Researcher: Our minibinder covers a patch of helix, strand and loop on a LytTR family DNA-binding domain-containing protein from Pediococcus pentosaceus.

The target sequence is: MRVEIDPNIKEGEVIIRAPEFTKNITEIQELIKRQNATQKVMTFYSGSTEFYLEVGDILFFETEDRQVRAHTENQLYTTHQRLYELEENLPIEFIRISKSCIVNVNKILALTKSCRTA

The starting binder, 72 residues long, is: SREERLRREAKELANELERLVKEKMKTGKNPQFFEITFKAVAEYKERIRKGEPGLERMIQNLKMLISLSKAQ

The predicted pose of the binder on its target:
Amino acid sequence: MRVEIDPNIKEGEVIIRAPEFTKNITEIQELIKRQNATQKVMTFYSGSTEFYLEVGDILFFETEDRQVRAHTENQLYTTHQRLYELEENLPIEFIRISKSCIVNVNKILALTKSCRTA
Amino acid sequence: SREERLRREAKELANELERLVKEKMKTGKNPQFFEITFKAVAEYKERIRKGEPGLERMIQNLKMLISLSKAQ
């Protein structure tokens, strides 16, 4: 692993260069994702109240009309960010599955046992 | 060009993931995960076809989904 410090960049980046995508690369990606998820906190709203949530606790984002809602296990929140902004800024485990929905893949895997769909 | 390479890579990964998901759906394991992953593949293929931006993120997501799908 090579680490380079560049004082001219505003946000850190991690670059993994490999001849092919392997299980070891996946394990490294998972470690990085866990670190980013536990450190990434974003602002959300419930009514007039402002909340600061770790994004790793969010199951999915969805939009109806022009309001973006964030779903956790316990509560529904709103955000002022649009889905395209969220897609660019969220950790890699959040994937856009339609024009109106971004899901946290890690939460989907954890929920498959307890979730019932119509 | 760099954009052409990224688009070609994204297309190849999306096709690979689609094949993998279709095979895994036959097993009946984790049906919600594979249903959602299949929706994501369709969304990505449409975005690639339309020439939409965000190829780098899309490639990262596709690689992650392939790895997760193989692990199921």

What is that surface like?

Modeller: It mixes hydrophobic residues, including Ile92, Ile95, Ile97, Ile108 and Leu109, with charged ones such as Glu87 and Lys99. The binder's second and third helices lie against it. All structures and outcomes here are computed, and none has been checked by experiment.

Researcher: Is a mutant with aspartate in place of the binder's Asn30 worth pursuing?

Modeller: Not for binding, which is predicted to stay about the same. Neither side chain makes a steady target contact from this loop, so the starting sequence remains the working design.

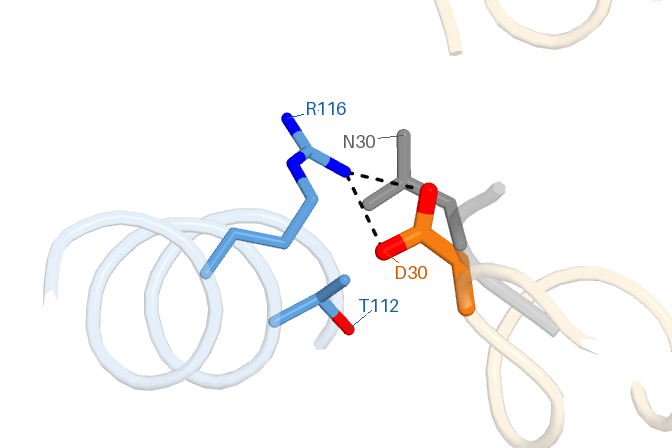
Aspartate (orange) in place of binder Asn30 (gray), with target Thr112 and Arg116 in blue. Only one of the repeated predictions is pictured each time, with dashes for its possible hydrogen bonds; only those that persist from model to model count as bonds in the text.

Researcher: How would you categorise tyrosine in place of Arg47?

Modeller: Strongly affinity-reducing, by prediction. This second-helix arginine forms a salt bridge with the target's Glu87. The mutant cannot be placed reliably on the target, so blaming the lost charge pair is an inference.

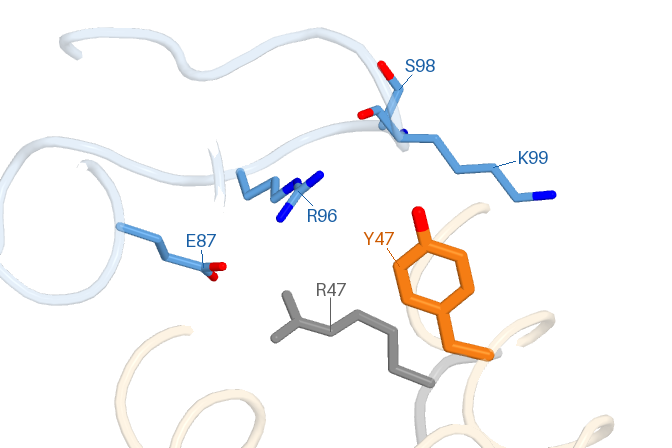
Tyrosine in place of binder Arg47, with target Glu87, Arg96, Ser98 and Lys99.

Researcher: Does lysine in place of Ile36 improve binding?

Modeller: No, predicted binding is far worse. From the second helix, Ile36 rests against the target's Ile97 and Ile108, whereas the mutant has no dependable bound arrangement. Burying a charge among those hydrophobic groups is probably costly.

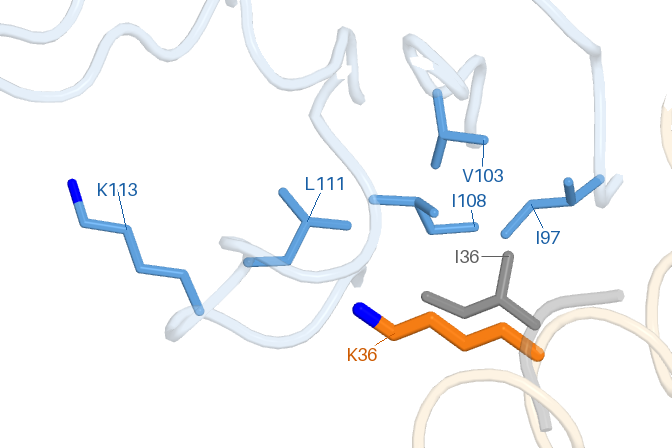
Lysine in place of binder Ile36, with target Ile97, Val103 and Ile108.

Researcher: Does tyrosine in place of Asn61 leave binding unchanged?

Modeller: No, modelled binding drops sharply. Asn61, on the third helix, lies against the target's Ile95. With tyrosine the binder's placement becomes uncertain, perhaps because the rigid ring is too bulky there.

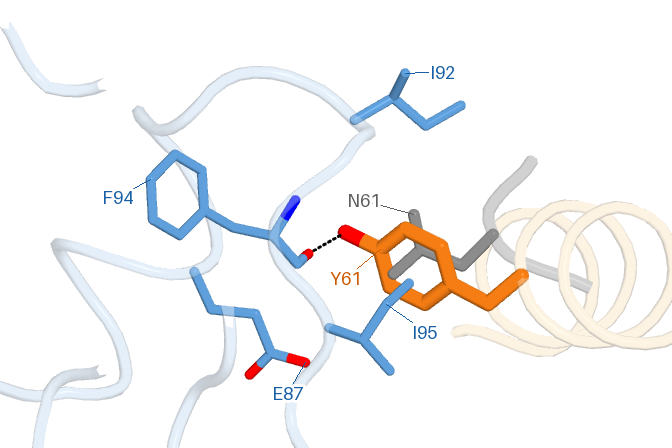
Tyrosine in place of binder Asn61, with target Glu87, Ile92, Phe94 and Ile95.

Researcher: Would tyrosine in place of Lys39 tighten or loosen the grip?

Modeller: Neither is expected. Both side chains only graze the target's Ile97 from the second helix, so the ring seems to add little. Lysine stays.

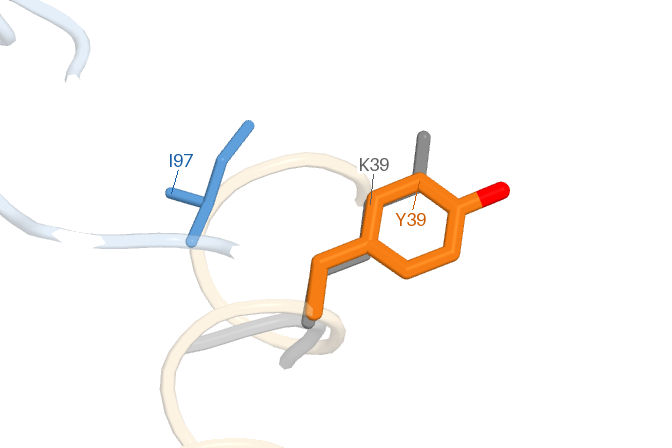
Tyrosine in place of binder Lys39, with target Ile97.

Researcher: What does lysine in place of Arg57 do to the strength of the complex?

Modeller: It is predicted to weaken it greatly. Arg57, on the third helix, hydrogen-bonds to the target's backbone at Glu87, Leu90, Pro91 and Phe94, and leans on its Ile92. The mutant has no trustworthy pose. Lysine keeps the charge, which suggests that arginine's reach and spread of hydrogen-bond donors matter.

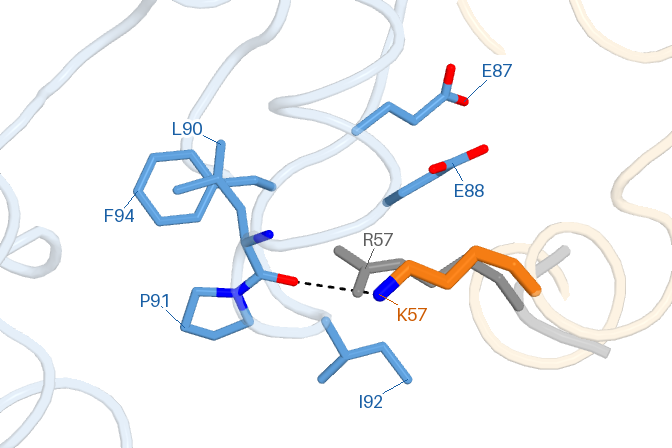
Lysine in place of binder Arg57, with target Glu87, Leu90, Pro91, Ile92 and Phe94.

Researcher: Is leucine in place of Gln32 worth pursuing?

Modeller: Yes, it is predicted to bind better. On the second helix, glutamine only brushes the target's Thr112, while leucine settles against its Ile108. That added hydrophobic contact plausibly explains the gain, and Leu32 joins the working design.

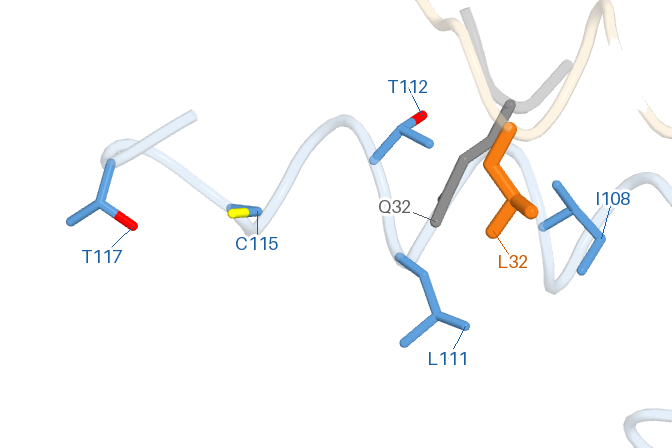
Leucine in place of binder Gln32, with target Ile108, Leu111 and Thr112.

Researcher: How would you class alanine in place of Lys39?

Modeller: Affinity-neutral in the model. In the working design, lysine now lies against the target's Ile97, which alanine hardly reaches. That contact appears to contribute little, and the swap is not kept.

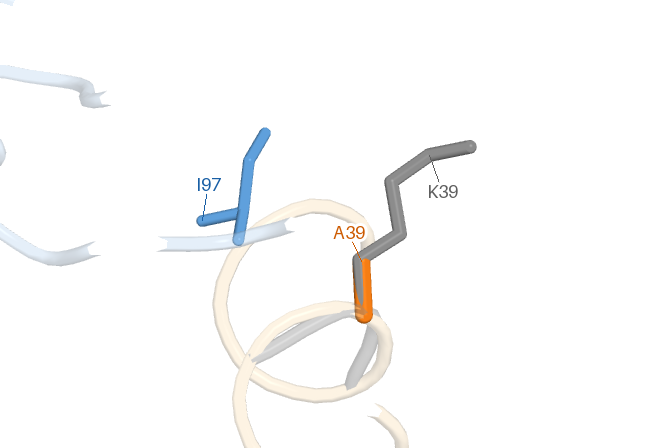
Alanine in place of binder Lys39, with target Ile97 and the old binder laid onto the new pose.

Researcher: Does tyrosine in place of Ile36 make it bind better?

Modeller: No, computed binding is worse. Ile36 now meets the target's Val103 and Ile108. Tyrosine keeps both and adds target Ile97, but the binder's Glu43 loses its own contact with Ile97. The ring may crowd the site, so touching more need not mean fitting better.

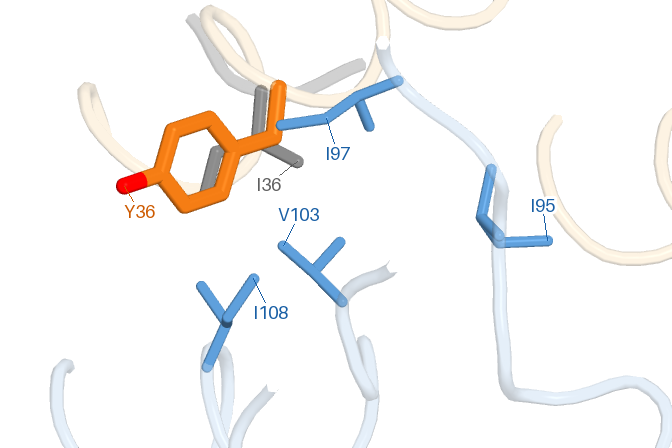
Tyrosine in place of binder Ile36, with target Ile95, Ile97, Val103 and Ile108.

Researcher: Is binding unchanged with glutamine in place of Phe33?

Modeller: No, it is predicted to fall steeply. This second-helix phenylalanine sits against the target's Leu109. Glutamine meets target Ile108 instead, and the binder's Asn61 loses a contact it has with target Ile92 in the working design. A polar amide is probably a poor substitute for the broad hydrophobic ring.

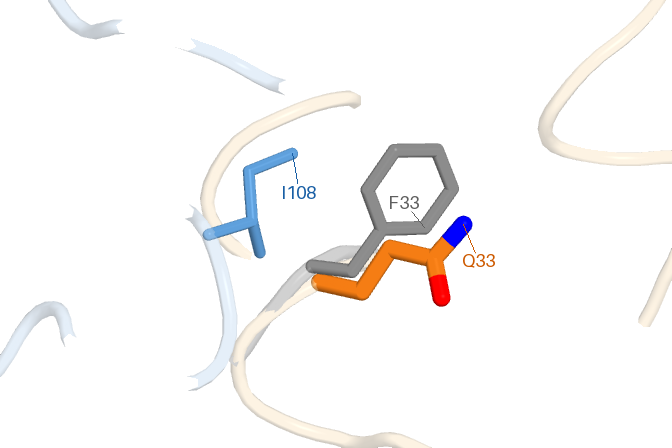
Glutamine in place of binder Phe33, with target Ile108 and the old binder laid onto the new pose.

Researcher: Would phenylalanine in place of Leu68 tighten or loosen the grip?

Modeller: Loosen it, by prediction. This third-helix leucine touches the target's Leu109. Phenylalanine keeps that contact and reaches target Val105, as the binder's Phe33 now does too. However, binder Arg57 loses its backbone hydrogen bond to target Phe94. The larger ring may shift the fit, though the contacts alone don't settle the cause.

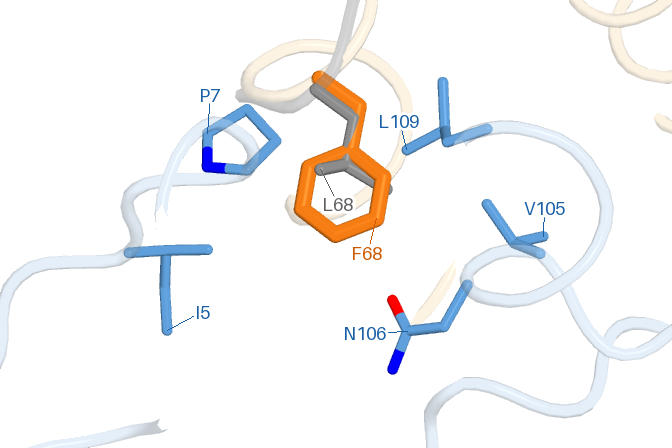
Phenylalanine in place of binder Leu68, with target Val105, Asn106 and Leu109.

Researcher: What does asparagine in place of Arg57 do to the complex?

Modeller: It weakens it severely in the model. Arginine's backbone hydrogen bonds and its contact with target Ile92 disappear, and asparagine, presumably too short, finds no steady partner. Binder Asn61 also loses Ile92, and a new contact between binder Gln72 and target Leu109 does not compensate.

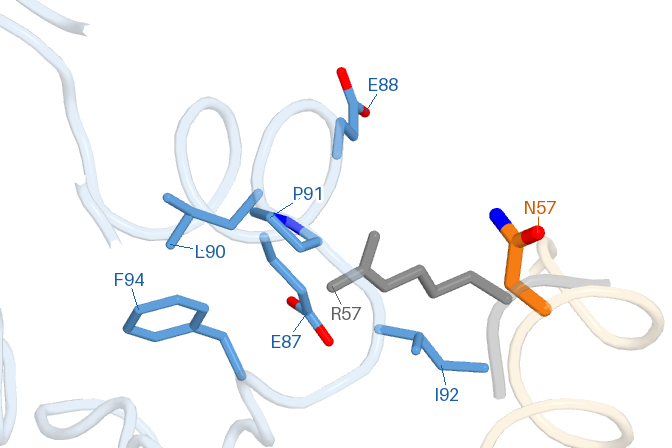
Asparagine in place of binder Arg57, with target Glu87, Leu90, Pro91, Ile92 and Phe94.

Researcher: Is lysine in place of Leu65 worth following up?

Modeller: No, it is expected to bind far worse. Leu65, on the third helix, nestles against the target's Ile95, and the mutant's position on the target is uncertain. A charged group likely suits this hydrophobic spot poorly.

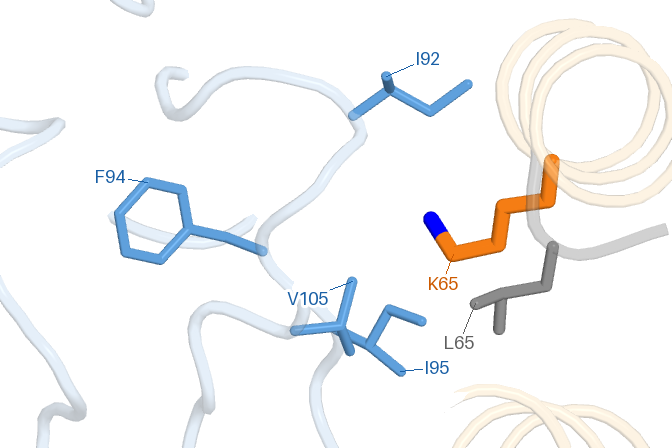
Lysine in place of binder Leu65, with target Ile92, Phe94, Ile95 and Val105.

Researcher: Which category fits glutamine in place of Asn61?

Modeller: Affinity-enhancing, as modelled. Asparagine touches the target's Ile92 and Ile95. Glutamine gives up Ile95, keeps Ile92, and hydrogen-bonds to the target's backbone at Ile92 and Phe94, probably because its extra methylene brings the amide within reach. Binder Glu43 gains a contact with target Arg96, while binder Arg57 loses its bond to Phe94. The working design now carries Gln61 alongside Leu32.

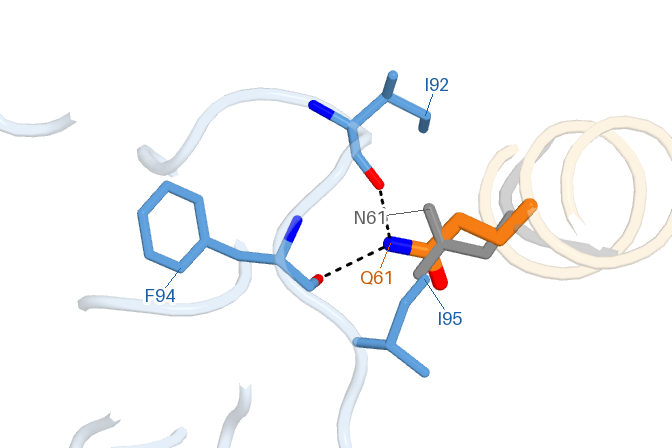
Glutamine in place of binder Asn61, with target Ile92, Phe94 and Ile95.

Researcher: Does phenylalanine in place of Tyr44 improve binding?

Modeller: No, predicted binding stays about the same. On the second helix, tyrosine skims the target's Ile95, while phenylalanine rests against it. Binder Leu32 also picks up target Thr112, and binder Leu65 picks up target Val105. The contacts don't explain why no gain follows, and Tyr44 stays.

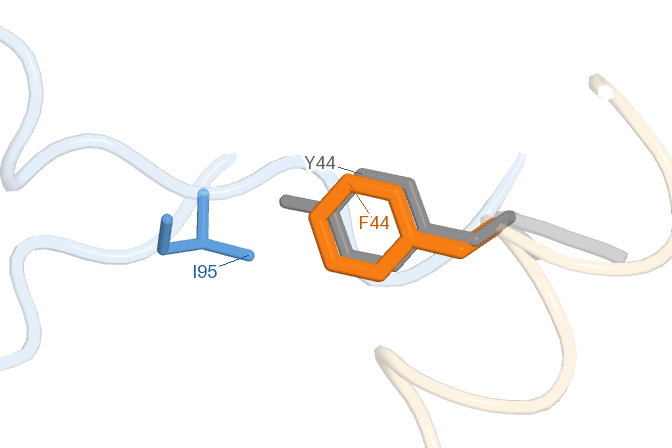
Phenylalanine in place of binder Tyr44, with target Ile95.

Researcher: With Gln61 present, does alanine in place of Lys39 leave binding unchanged?

Modeller: Yes, essentially unchanged in the prediction. Both side chains make only glancing contact with the target's Ile97, so there seems little to lose. The working design keeps lysine.

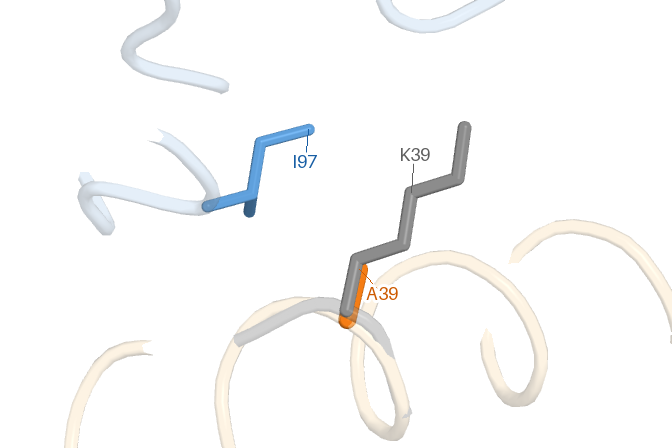
Alanine in place of binder Lys39, with target Ile97.

Researcher: Would aspartate in place of Glu46 tighten or loosen the grip?

Modeller: Likely neither, according to the model. This second-helix glutamate has no lasting target contact, whereas aspartate forms a salt bridge with the target's Lys99. Competition from water may leave that pairing worth little. The swap is not carried forward.

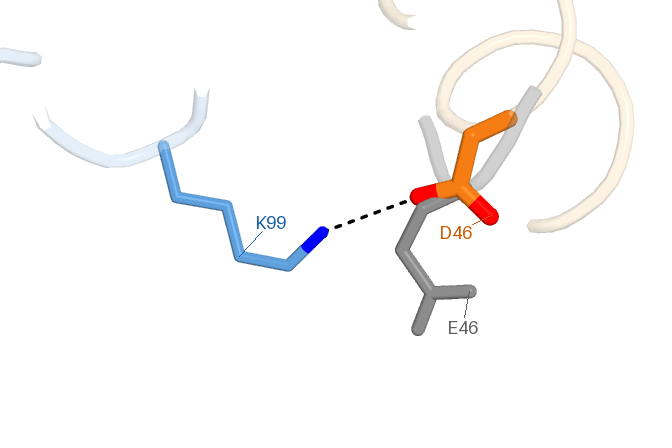
Aspartate in place of binder Glu46, with target Lys99.

Researcher: Which design comes out best overall?

Modeller: The one with leucine in place of Gln32 and glutamine in place of Asn61. It is predicted to bind far better than the start, and its interface is modelled with confidence.

Its sequence is: SREERLRREAKELANELERLVKEKMKTGKNPLFFEITFKAVAEYKERIRKGEPGLERMIQQLKMLISLSKAQ

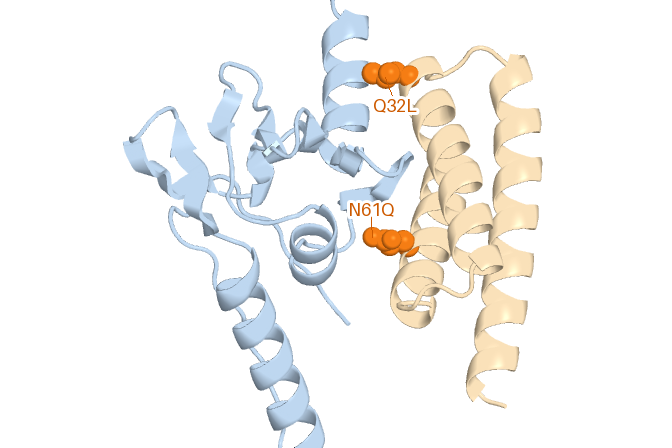
The whole final complex, with the target pale blue, the binder pale orange, and binder Leu32 and Gln61 as orange spheres.

Researcher: So what does this target want from a binder?

Modeller: The predictions favor hydrophobic side chains of fitting size. Binder Leu32 covers target Ile108, binder Phe33 and Leu68 cover target Leu109, and binder Leu65 covers target Ile95, with isoleucine preferred at binder position 36. They also favor polar side chains with enough reach: binder Arg57 and Gln61 to hydrogen-bond to the target's backbone around its Ile92 loop, and binder Arg47 to pair with target Glu87.

In the binder, they argue against lysine at 36 or 65, glutamine at 33, aromatic rings at 36, 47, 61 or 68, and shortening Arg57, even with its charge preserved. The swaps tried at 30, 39, 44 and 46 make little predicted difference, even where they add contacts.